User: The target is a reverse transcriptase-like protein from an Actinomycetes bacterium, possibly one domain of it: MEVDLCRLLRQAPARPDRQPVVVVVRLFTDGGARGNPGPAAYAYVLEREDGEVLASEGRAIGVATNNVAEYSGLVEGLRKAIELGLTHVELVSDSELMVKQMRGEYRVKNEGLKELFLEASRLARTVGTVEYRHVRREQNKLADQLVNDALDAAE

The starting design is a 64-residue minibinder: PDFYDDEYLNDRRFAEMVALVERGASDEEFEAWLERNGIARNPRKARRYRAYFAQMRAERRRRQ

In silico complex, binder last:
Amino acid sequence: MEVDLCRLLRQAPARPDRQPVVVVVRLFTDGGARGNPGPAAYAYVLEREDGEVLASEGRAIGVATNNVAEYSGLVEGLRKAIELGLTHVELVSDSELMVKQMRGEYRVKNEGLKELFLEASRLARTVGTVEYRHVRREQNKLADQLVNDALDAAE
Amino acid sequence: PDFYDDEYLNDRRFAEMVALVERGASDEEFEAWLERNGIARNPRKARRYRAYFAQMRAERRRRQ
Repeated sequence: MEVDLCRLLRQAPARPDRQPVVVVVRLFTDGGARGNPGPAAYAYVLEREDGEVLASEGRAIGVATNNVAEYSGLVEGLRKAIELGLTHVELVSDSELMVKQMRGEYRVKNEGLKELFLEASRLARTVGTVEYRHVRREQNKLADQLVNDALDAAE
Repeated sequence: PDFYDDEYLNDRRFAEMVALVERGASDEEFEAWLERNGIARNPRKARRYRAYFAQMRAERRRRQ
């Protein structure tokens, strides 16, 4: 006869917390220079948890350092993530320095790197949630290959 | 791990090279920079840096 408020409230407590459907996308990045400084390139790969590649890029950037190239991959990867409307990204990088700097564990002293760090930080806030994980090079092979391909093509 | 010695120096040198290119530094100004940084006494390194400076200048000219 009557649908009371208690029955409706019982449905709500059957889900004790909000169940966000968050698509976690991994952002693999790499960068390097041949001769540090030297001819440099970056790469990124945005990959869903099931292994689908949503976007990838390797690009030569001319003469730069290893660290400038690493940060360039992060910046451009985050820009692509924003373009795709992604709001939760796990950054995966073999740059321990960059990962620790983005986590706030290491200070960025160099003024040129500080500009890239600040831009990456701004982009990460625009995405929403960005987590940072350091891996060995062997766990970052596709991004590493894209860097090498870009450097070879620019020779 | 201590990341500050070699990589910090290379990043600083690169930033200084960028600044030289951006203000239109001459070859003589770049040679003085190589000397101040102790690069000029290493012939192989100096040749690399000269090539890099030339590449960076050429790229800047194409954008102007």

Where do they meet?

Expert: The target offers a loop spanning Gly35 to Pro37, a stretch running from a strand at Val63 through Thr65 into a helix at Asn67 and Val68, and a region including Glu96, Leu97, Lys100, Tyr106, Lys109 and Asn110. The binder faces these with its N-terminal loop and its first and third helices. All the structures and outcomes here are computed, and none is measured in an experiment.

User: What does the substitution E7D do in the binder's first helix?

Expert: This candidate performs about the same as the start in silico. Glu7 only grazes the target's Asn67, while the shorter Asp7 hydrogen-bonds to the target's Asn36. The charge is preserved and the new bond brings no clear advantage, so Glu7 stays.

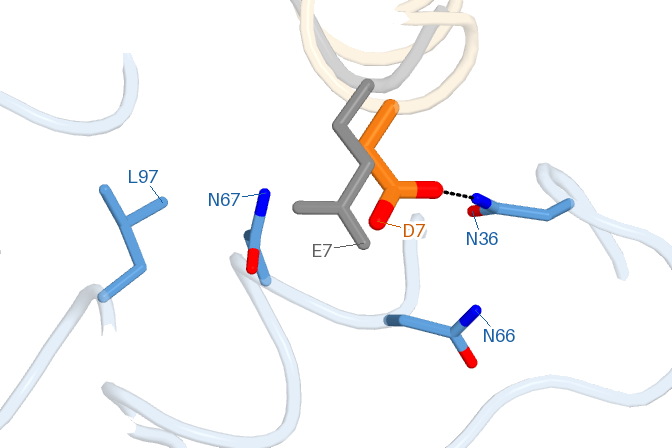
E7D near the target's Asn36, Asn66, Asn67 and Leu97, with the old side chain in gray, the new one in orange and target residues in blue. Dashes in these pictures mark polar contacts in a single prediction; the text follows the consensus of the predictions, so the two can differ.

User: What about F14L, further along that helix?

Expert: It underperforms by a wide margin in silico. The ring of Phe14 rests against the target's Val63, Ala64, Thr65 and Val68, a largely nonpolar patch. With Leu14, no reliable binding arrangement is predicted. Leucine is also hydrophobic, so the patch probably needs the size and flat shape of the ring. Phe14 is kept.

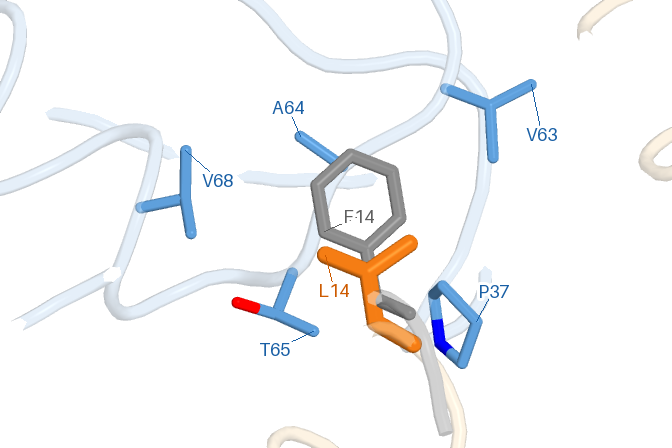
F14L with the target's Pro37, Val63, Ala64, Thr65 and Val68.

User: How does Y52A fare in the third helix?

Expert: In silico, it outperforms the starting design. Tyr52 hydrogen-bonds to the backbone of the target's Pro37 and lies against Pro37, Gly38, Pro39 and Val63, whereas Ala52 just brushes Pro37 and Val63. Elsewhere, the binder's Gln55 gains contact with Val63 and its Asn10 loses contact with Pro37. Giving up so many contacts is not an obvious route to improvement, but a small residue may let the helix settle more comfortably. Y52A enters the working design.

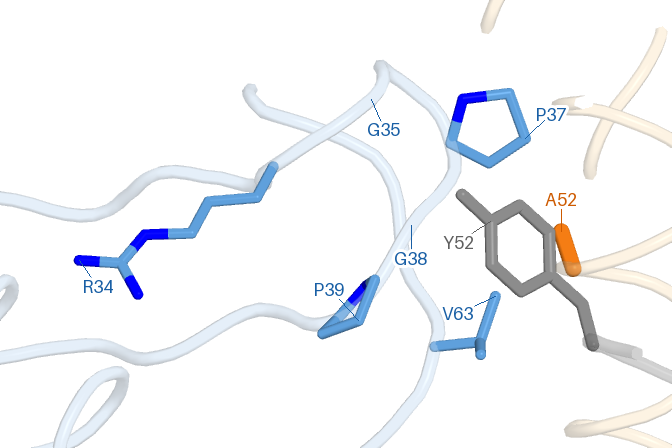
Y52A with the target's loop from Arg34 to Pro39, and Val63.

User: And D11Y, in the first helix?

Expert: The candidate heavily underperforms the working design in silico. Asp11 hydrogen-bonds to the target's Thr65 and Asn67, makes a backbone hydrogen bond with Asn110, and nestles against these residues and Leu113. The tyrosine version has no dependable predicted pose. A bulky ring probably cannot fit where the compact carboxylate meets its polar partners, and Asp11 remains.

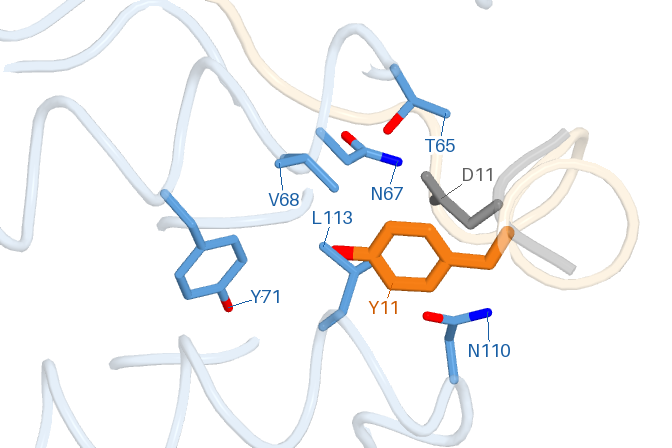
D11Y laid onto the earlier design's pose, with the target's Thr65, Asn67, Asn110 and Leu113.

User: What happens with A52Q?

Expert: It underperforms sharply in silico. Where Ala52 makes only glancing contact, Gln52 presses against the target's Pro37 and Val63 and hydrogen-bonds to the Pro37 backbone. Tyrosine makes that bond too, and both trail alanine, which suggests that a long side chain here costs more than the bond returns. The working design keeps Ala52.

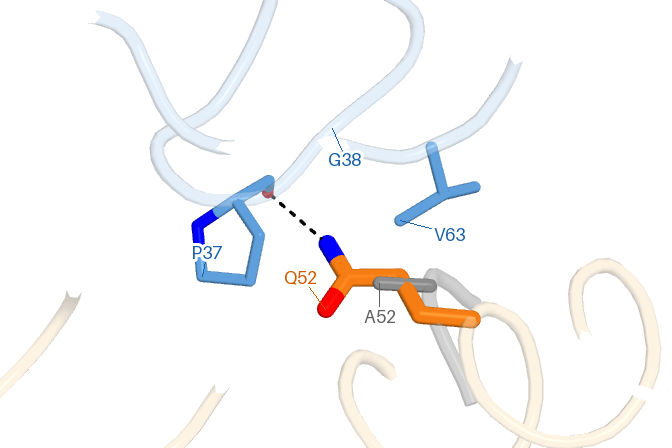
A52Q with the target's Pro37, Gly38 and Val63.

User: What does E59K do, later in the third helix?

Expert: This charge reversal underperforms in silico. Glu59 hydrogen-bonds to the backbone of the target's Val63, while Lys59 merely skims Ile61 and Gly62. A carboxylate can accept a bond from a backbone NH and lysine's amino group cannot, which may explain the drop. New contacts from the binder's Tyr8 to the target's Asn110, and from its Arg48 to Asn36 and Pro37, do not compensate. Glu59 stays.

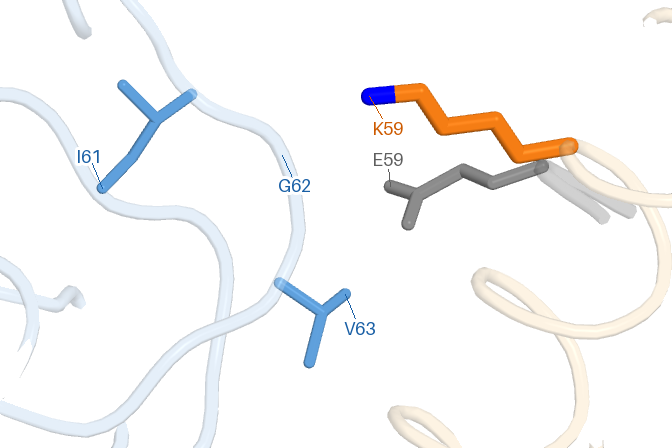
E59K with the target's Ile61, Gly62 and Val63.

User: How about F14W?

Expert: In silico, this candidate underperforms badly. Trp14 retains phenylalanine's contacts in the working design with the target's Pro37, Ala64, Thr65 and Val68, but loses Val63, which the binder's Ala52 now leans on. The larger double ring seems to fit the patch less well, so being aromatic is apparently not enough. Phe14 is retained.

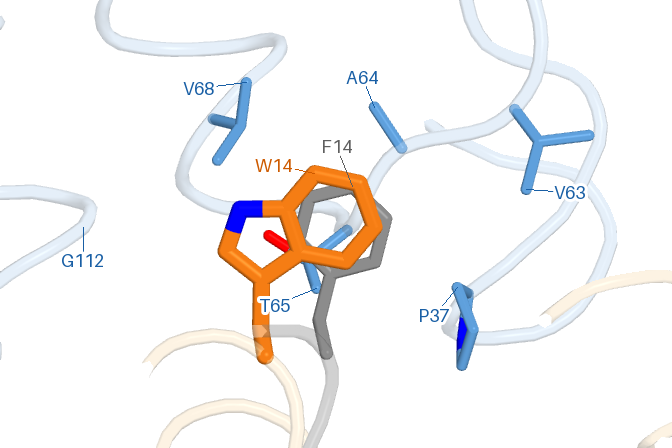
F14W with the target's Pro37, Val63, Ala64, Thr65 and Val68.

User: What is the result of Y8E, in the first helix?

Expert: It outperforms the working design in silico. Tyr8 simply lies against the target's Lys109. Glu8 keeps that contact, forms a salt bridge with the lysine and hydrogen-bonds to the target's Tyr106. An acidic side chain plausibly suits this loop because it finds both a positive charge and a hydrogen-bond donor. Y8E is carried forward alongside Y52A.

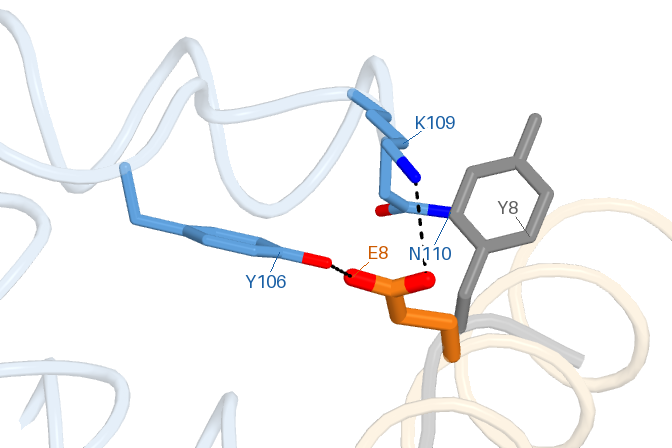
Y8E with the target's Tyr106, Lys109 and Asn110.

User: And R12P, in the same helix?

Expert: The candidate underperforms severely in silico. Arg12 has only a faint contact with the target's Asn110, yet the proline version yields no trustworthy pose. The likely cause lies within the binder: proline lacks the backbone NH that helical hydrogen bonding needs, and may distort the helix carrying Asp11 and Phe14. Arg12 stays.

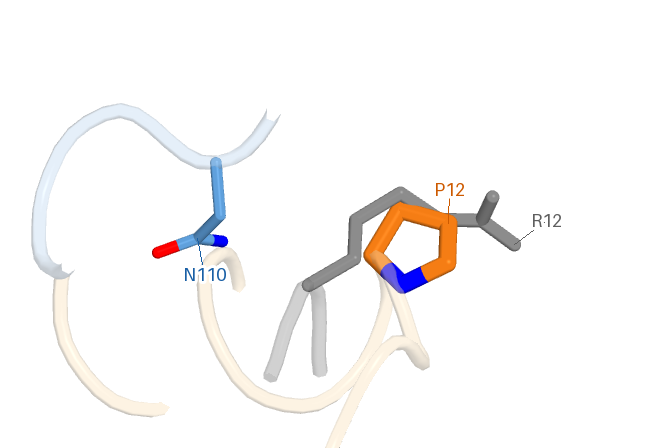
R12P laid onto the earlier design's pose, with the target's Asn110.

User: What comes of N10T?

Expert: This one outperforms the working design in silico. Asn10 and Thr10 both rest on the target's Asn36, and the binder's Arg48 loses a hydrogen bond to the backbone of the target's Gly35. These contacts do not explain the gain, though a compact, branched side chain may sit more neatly against the loop. Thr10 joins the working design.

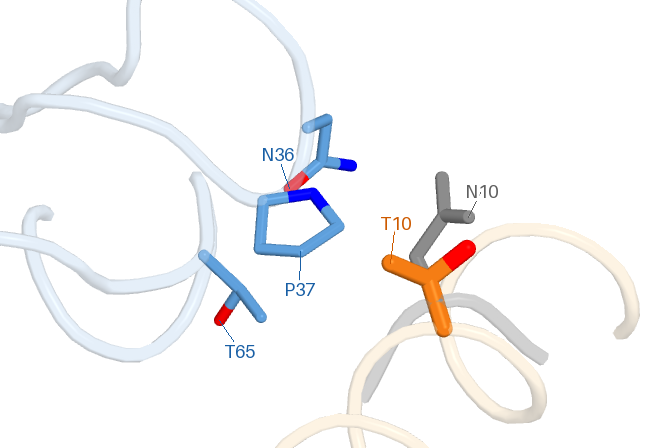
N10T with the target's Asn36, Pro37 and Thr65.

User: How does R48Q compare, in the third helix?

Expert: It comes out roughly level in silico. Arg48 lies along the target's Gly35 and Asn36 and hydrogen-bonds to the Asn36 backbone. Gln48 preserves the bond and the Gly35 contact, without the packing against Asn36. The positive charge therefore appears dispensable when another donor is available. With nothing gained, Arg48 remains.

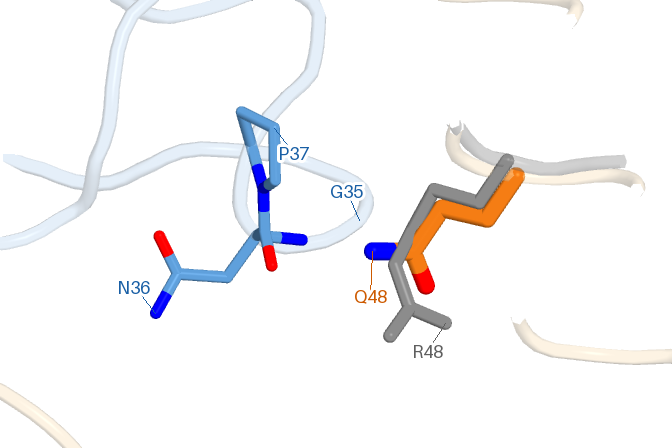
R48Q with the target's Gly35, Asn36 and Pro37.

User: What about F14V?

Expert: Valine greatly underperforms phenylalanine in silico. Val14 reaches the target's Pro37 and Thr65 but gives up Val63, Ala64 and Val68, and the binder's Tyr4 loses its hydrogen bond to the target's Glu96. Valine is probably too short to cover the patch. Together with leucine and tryptophan, this points to a close shape preference for Phe14, which stays.

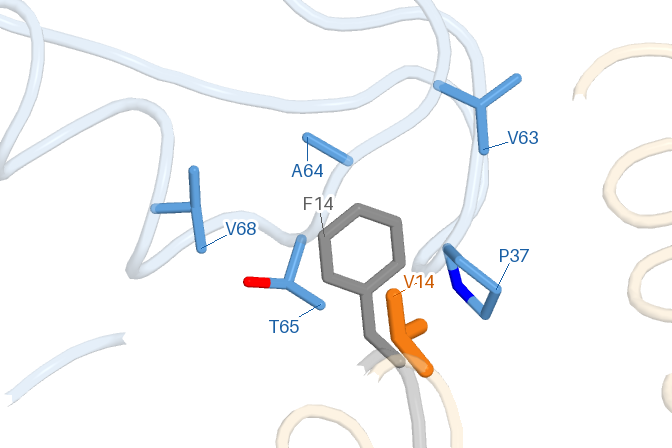
F14V with the target's Pro37, Val63, Ala64, Thr65 and Val68.

User: What does M56Q do in the third helix?

Expert: It underperforms by a large margin in silico. Met56 sits against the target's Val63, whereas Gln56 makes no lasting contact and the binder shifts position. The binder's Glu7, Phe14 and Arg48 gain contacts with the target's Asn66, Pro37 and Gly38, respectively, but its Tyr4 loses hold of Glu96, Leu97 and Tyr106. A polar amide is likely a poor partner for valine, and the effects extend across the interface. Met56 is kept.

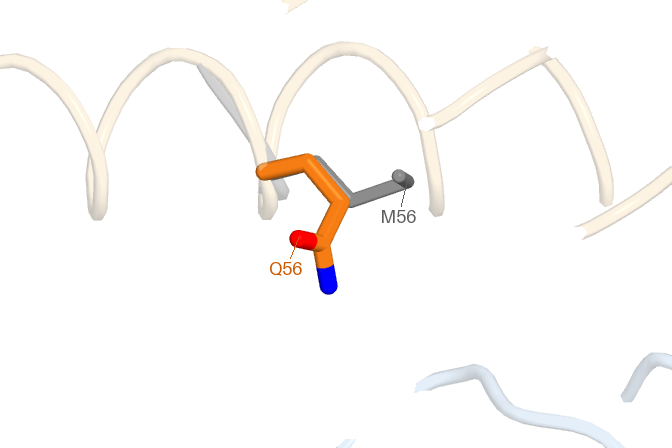
M56Q with the old binder laid onto the new pose and no target residue close enough to be drawn.

User: And F3K, in the N-terminal loop?

Expert: In silico, the candidate outperforms the working design. Phe3 by this stage hardly contacts the target's Glu96 and Lys100. Lys3 forms a salt bridge with Glu96, although it also comes near the like charge of Lys100. The binder's Tyr4 gains a hydrogen bond to Lys100, and its Glu7 now rests on Leu97. The charge pairing and these added contacts seem to outweigh any repulsion. F3K is adopted.

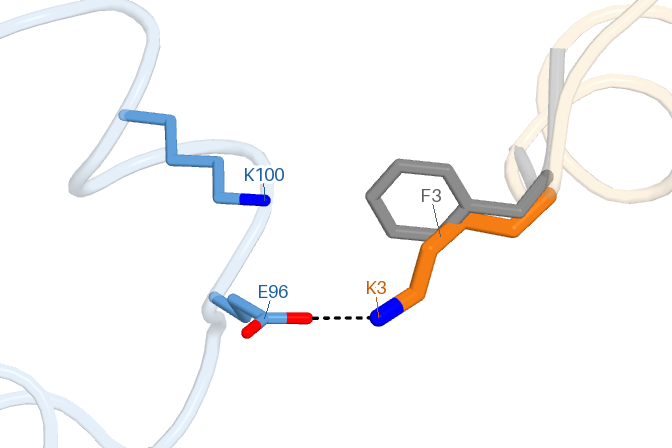
F3K with the target's Glu96 and Lys100.

User: How does A52V fare?

Expert: It matches the working design in silico, with no clear change. Ala52 lightly touches the target's Pro37 and Val63, while Val52 sits firmly on Pro37 and the binder's Glu59 gains packing against Val63. The position appears to accept short nonpolar side chains more readily than the longer tyrosine or glutamine. Ala52 stays in place.

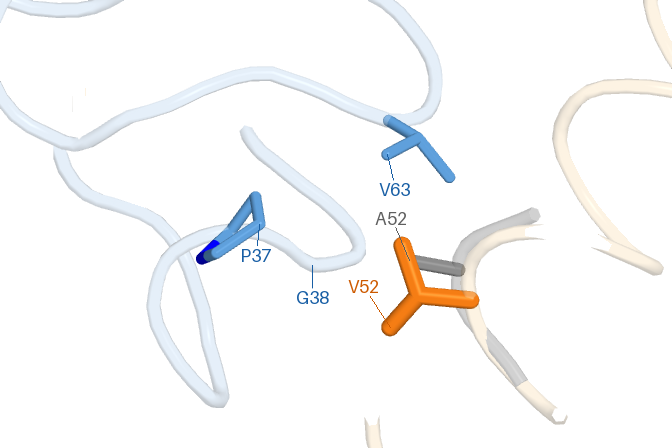
A52V with the target's Pro37, Gly38 and Val63.

User: What happens with E7R?

Expert: Arginine underperforms glutamate here in silico. In the working design, Glu7 hydrogen-bonds to the target's Asn67 and lies against Leu97. Arg7 loses both interactions and only skirts Asn67. Since aspartate is tolerated in the earlier candidate, an acidic hydrogen-bond acceptor probably suits these asparagine-rich surroundings better than a long, positive side chain. Glu7 is retained.

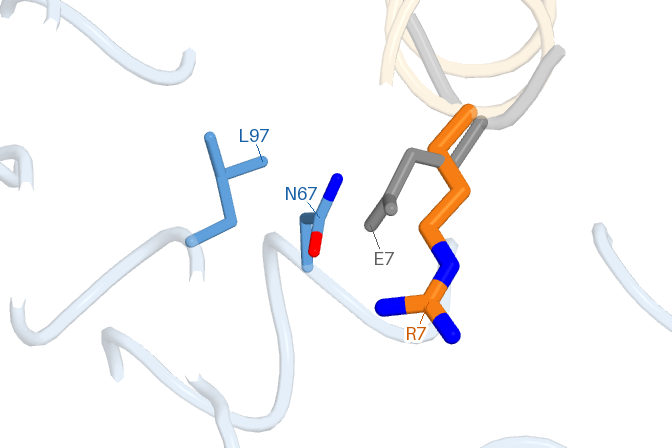
E7R with the target's Asn67 and Leu97.

User: What about M56Y?

Expert: The candidate underperforms steeply in silico. Tyr56 scarcely meets the target's Val63, on which Met56 rests. Contacts also break between the binder's Tyr4 and the target's Lys100, Phe14 and Val68, and Gln55 and Val63. New ones, from the binder's Phe14 to Pro37, Arg48 to Gly38 and Ala52 to Val63, do not make up the loss. Taken with glutamine, this suggests the spot needs a side chain that is both flexible and nonpolar. Met56 remains.

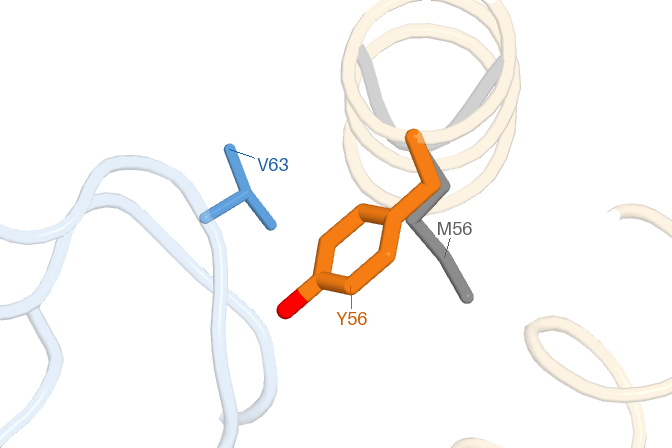
M56Y with the old binder laid onto the new pose, showing the target's Val63.

User: And T10V?

Expert: The two perform about equally in silico. Val10 rests on the target's Asn36 just as Thr10 does. Valine has a similar shape with a methyl in place of the hydroxyl, so shape seems to matter more here than hydrogen bonding. The working design keeps Thr10.

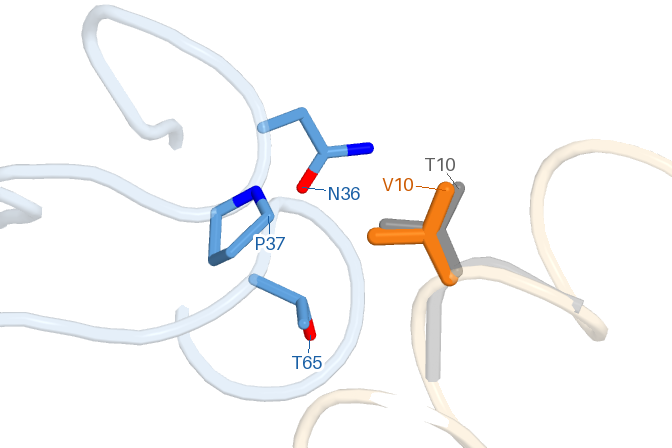
T10V with the target's Asn36, Pro37 and Thr65.

User: Which design is best overall?

Expert: The one combining F3K, Y8E, N10T and Y52A far outperforms the start in silico, and its interface is predicted with confidence. Its sequence is: PDKYDDEELTDRRFAEMVALVERGASDEEFEAWLERNGIARNPRKARRYRAAFAQMRAERRRRQ

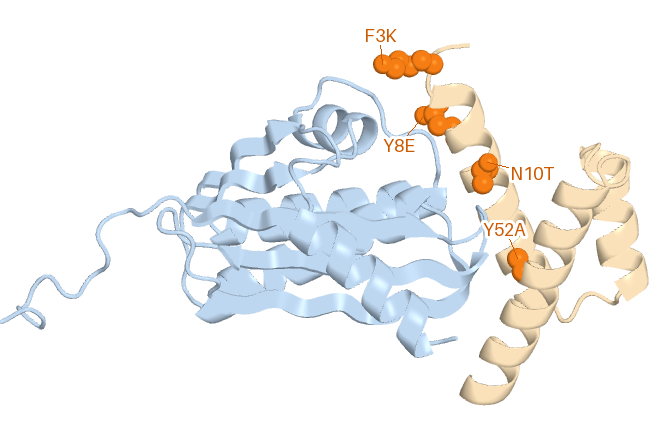
The whole final complex, with the target in pale blue, the binder in pale orange and the side chains that differ from the start as orange spheres.

User: What does this target want from a binder?

Expert: The predictions favor a centre built on three binder residues: Phe14 covering the target's Val63, Ala64, Thr65 and Val68, Asp11 bonding to Thr65, Asn67 and Asn110, and a flexible, nonpolar Met56 against Val63. Every replacement tried at these positions is predicted to be much worse.

Around that centre, they favor matched charges and hydrogen bonds: Lys3 for the target's Glu96, Glu8 for Lys109, an acid at position 7 near Asn67 and Asn36, and Glu59 for the Val63 backbone. The binder's Asp2 also pairs with Lys109, and its Tyr4 contacts Glu96, Leu97, Lys100 and Tyr106, though neither is tested by substitution. Beside the target's Asn36 and Pro37, compact side chains do best, with threonine or valine at binder position 10 and alanine or valine at 52, while 48 accepts arginine or glutamine.

The predictions argue against long side chains at 52, positive charges at 7 and 59, proline within the first helix, and any of the tested departures from the size and chemistry of Asp11, Phe14 and Met56.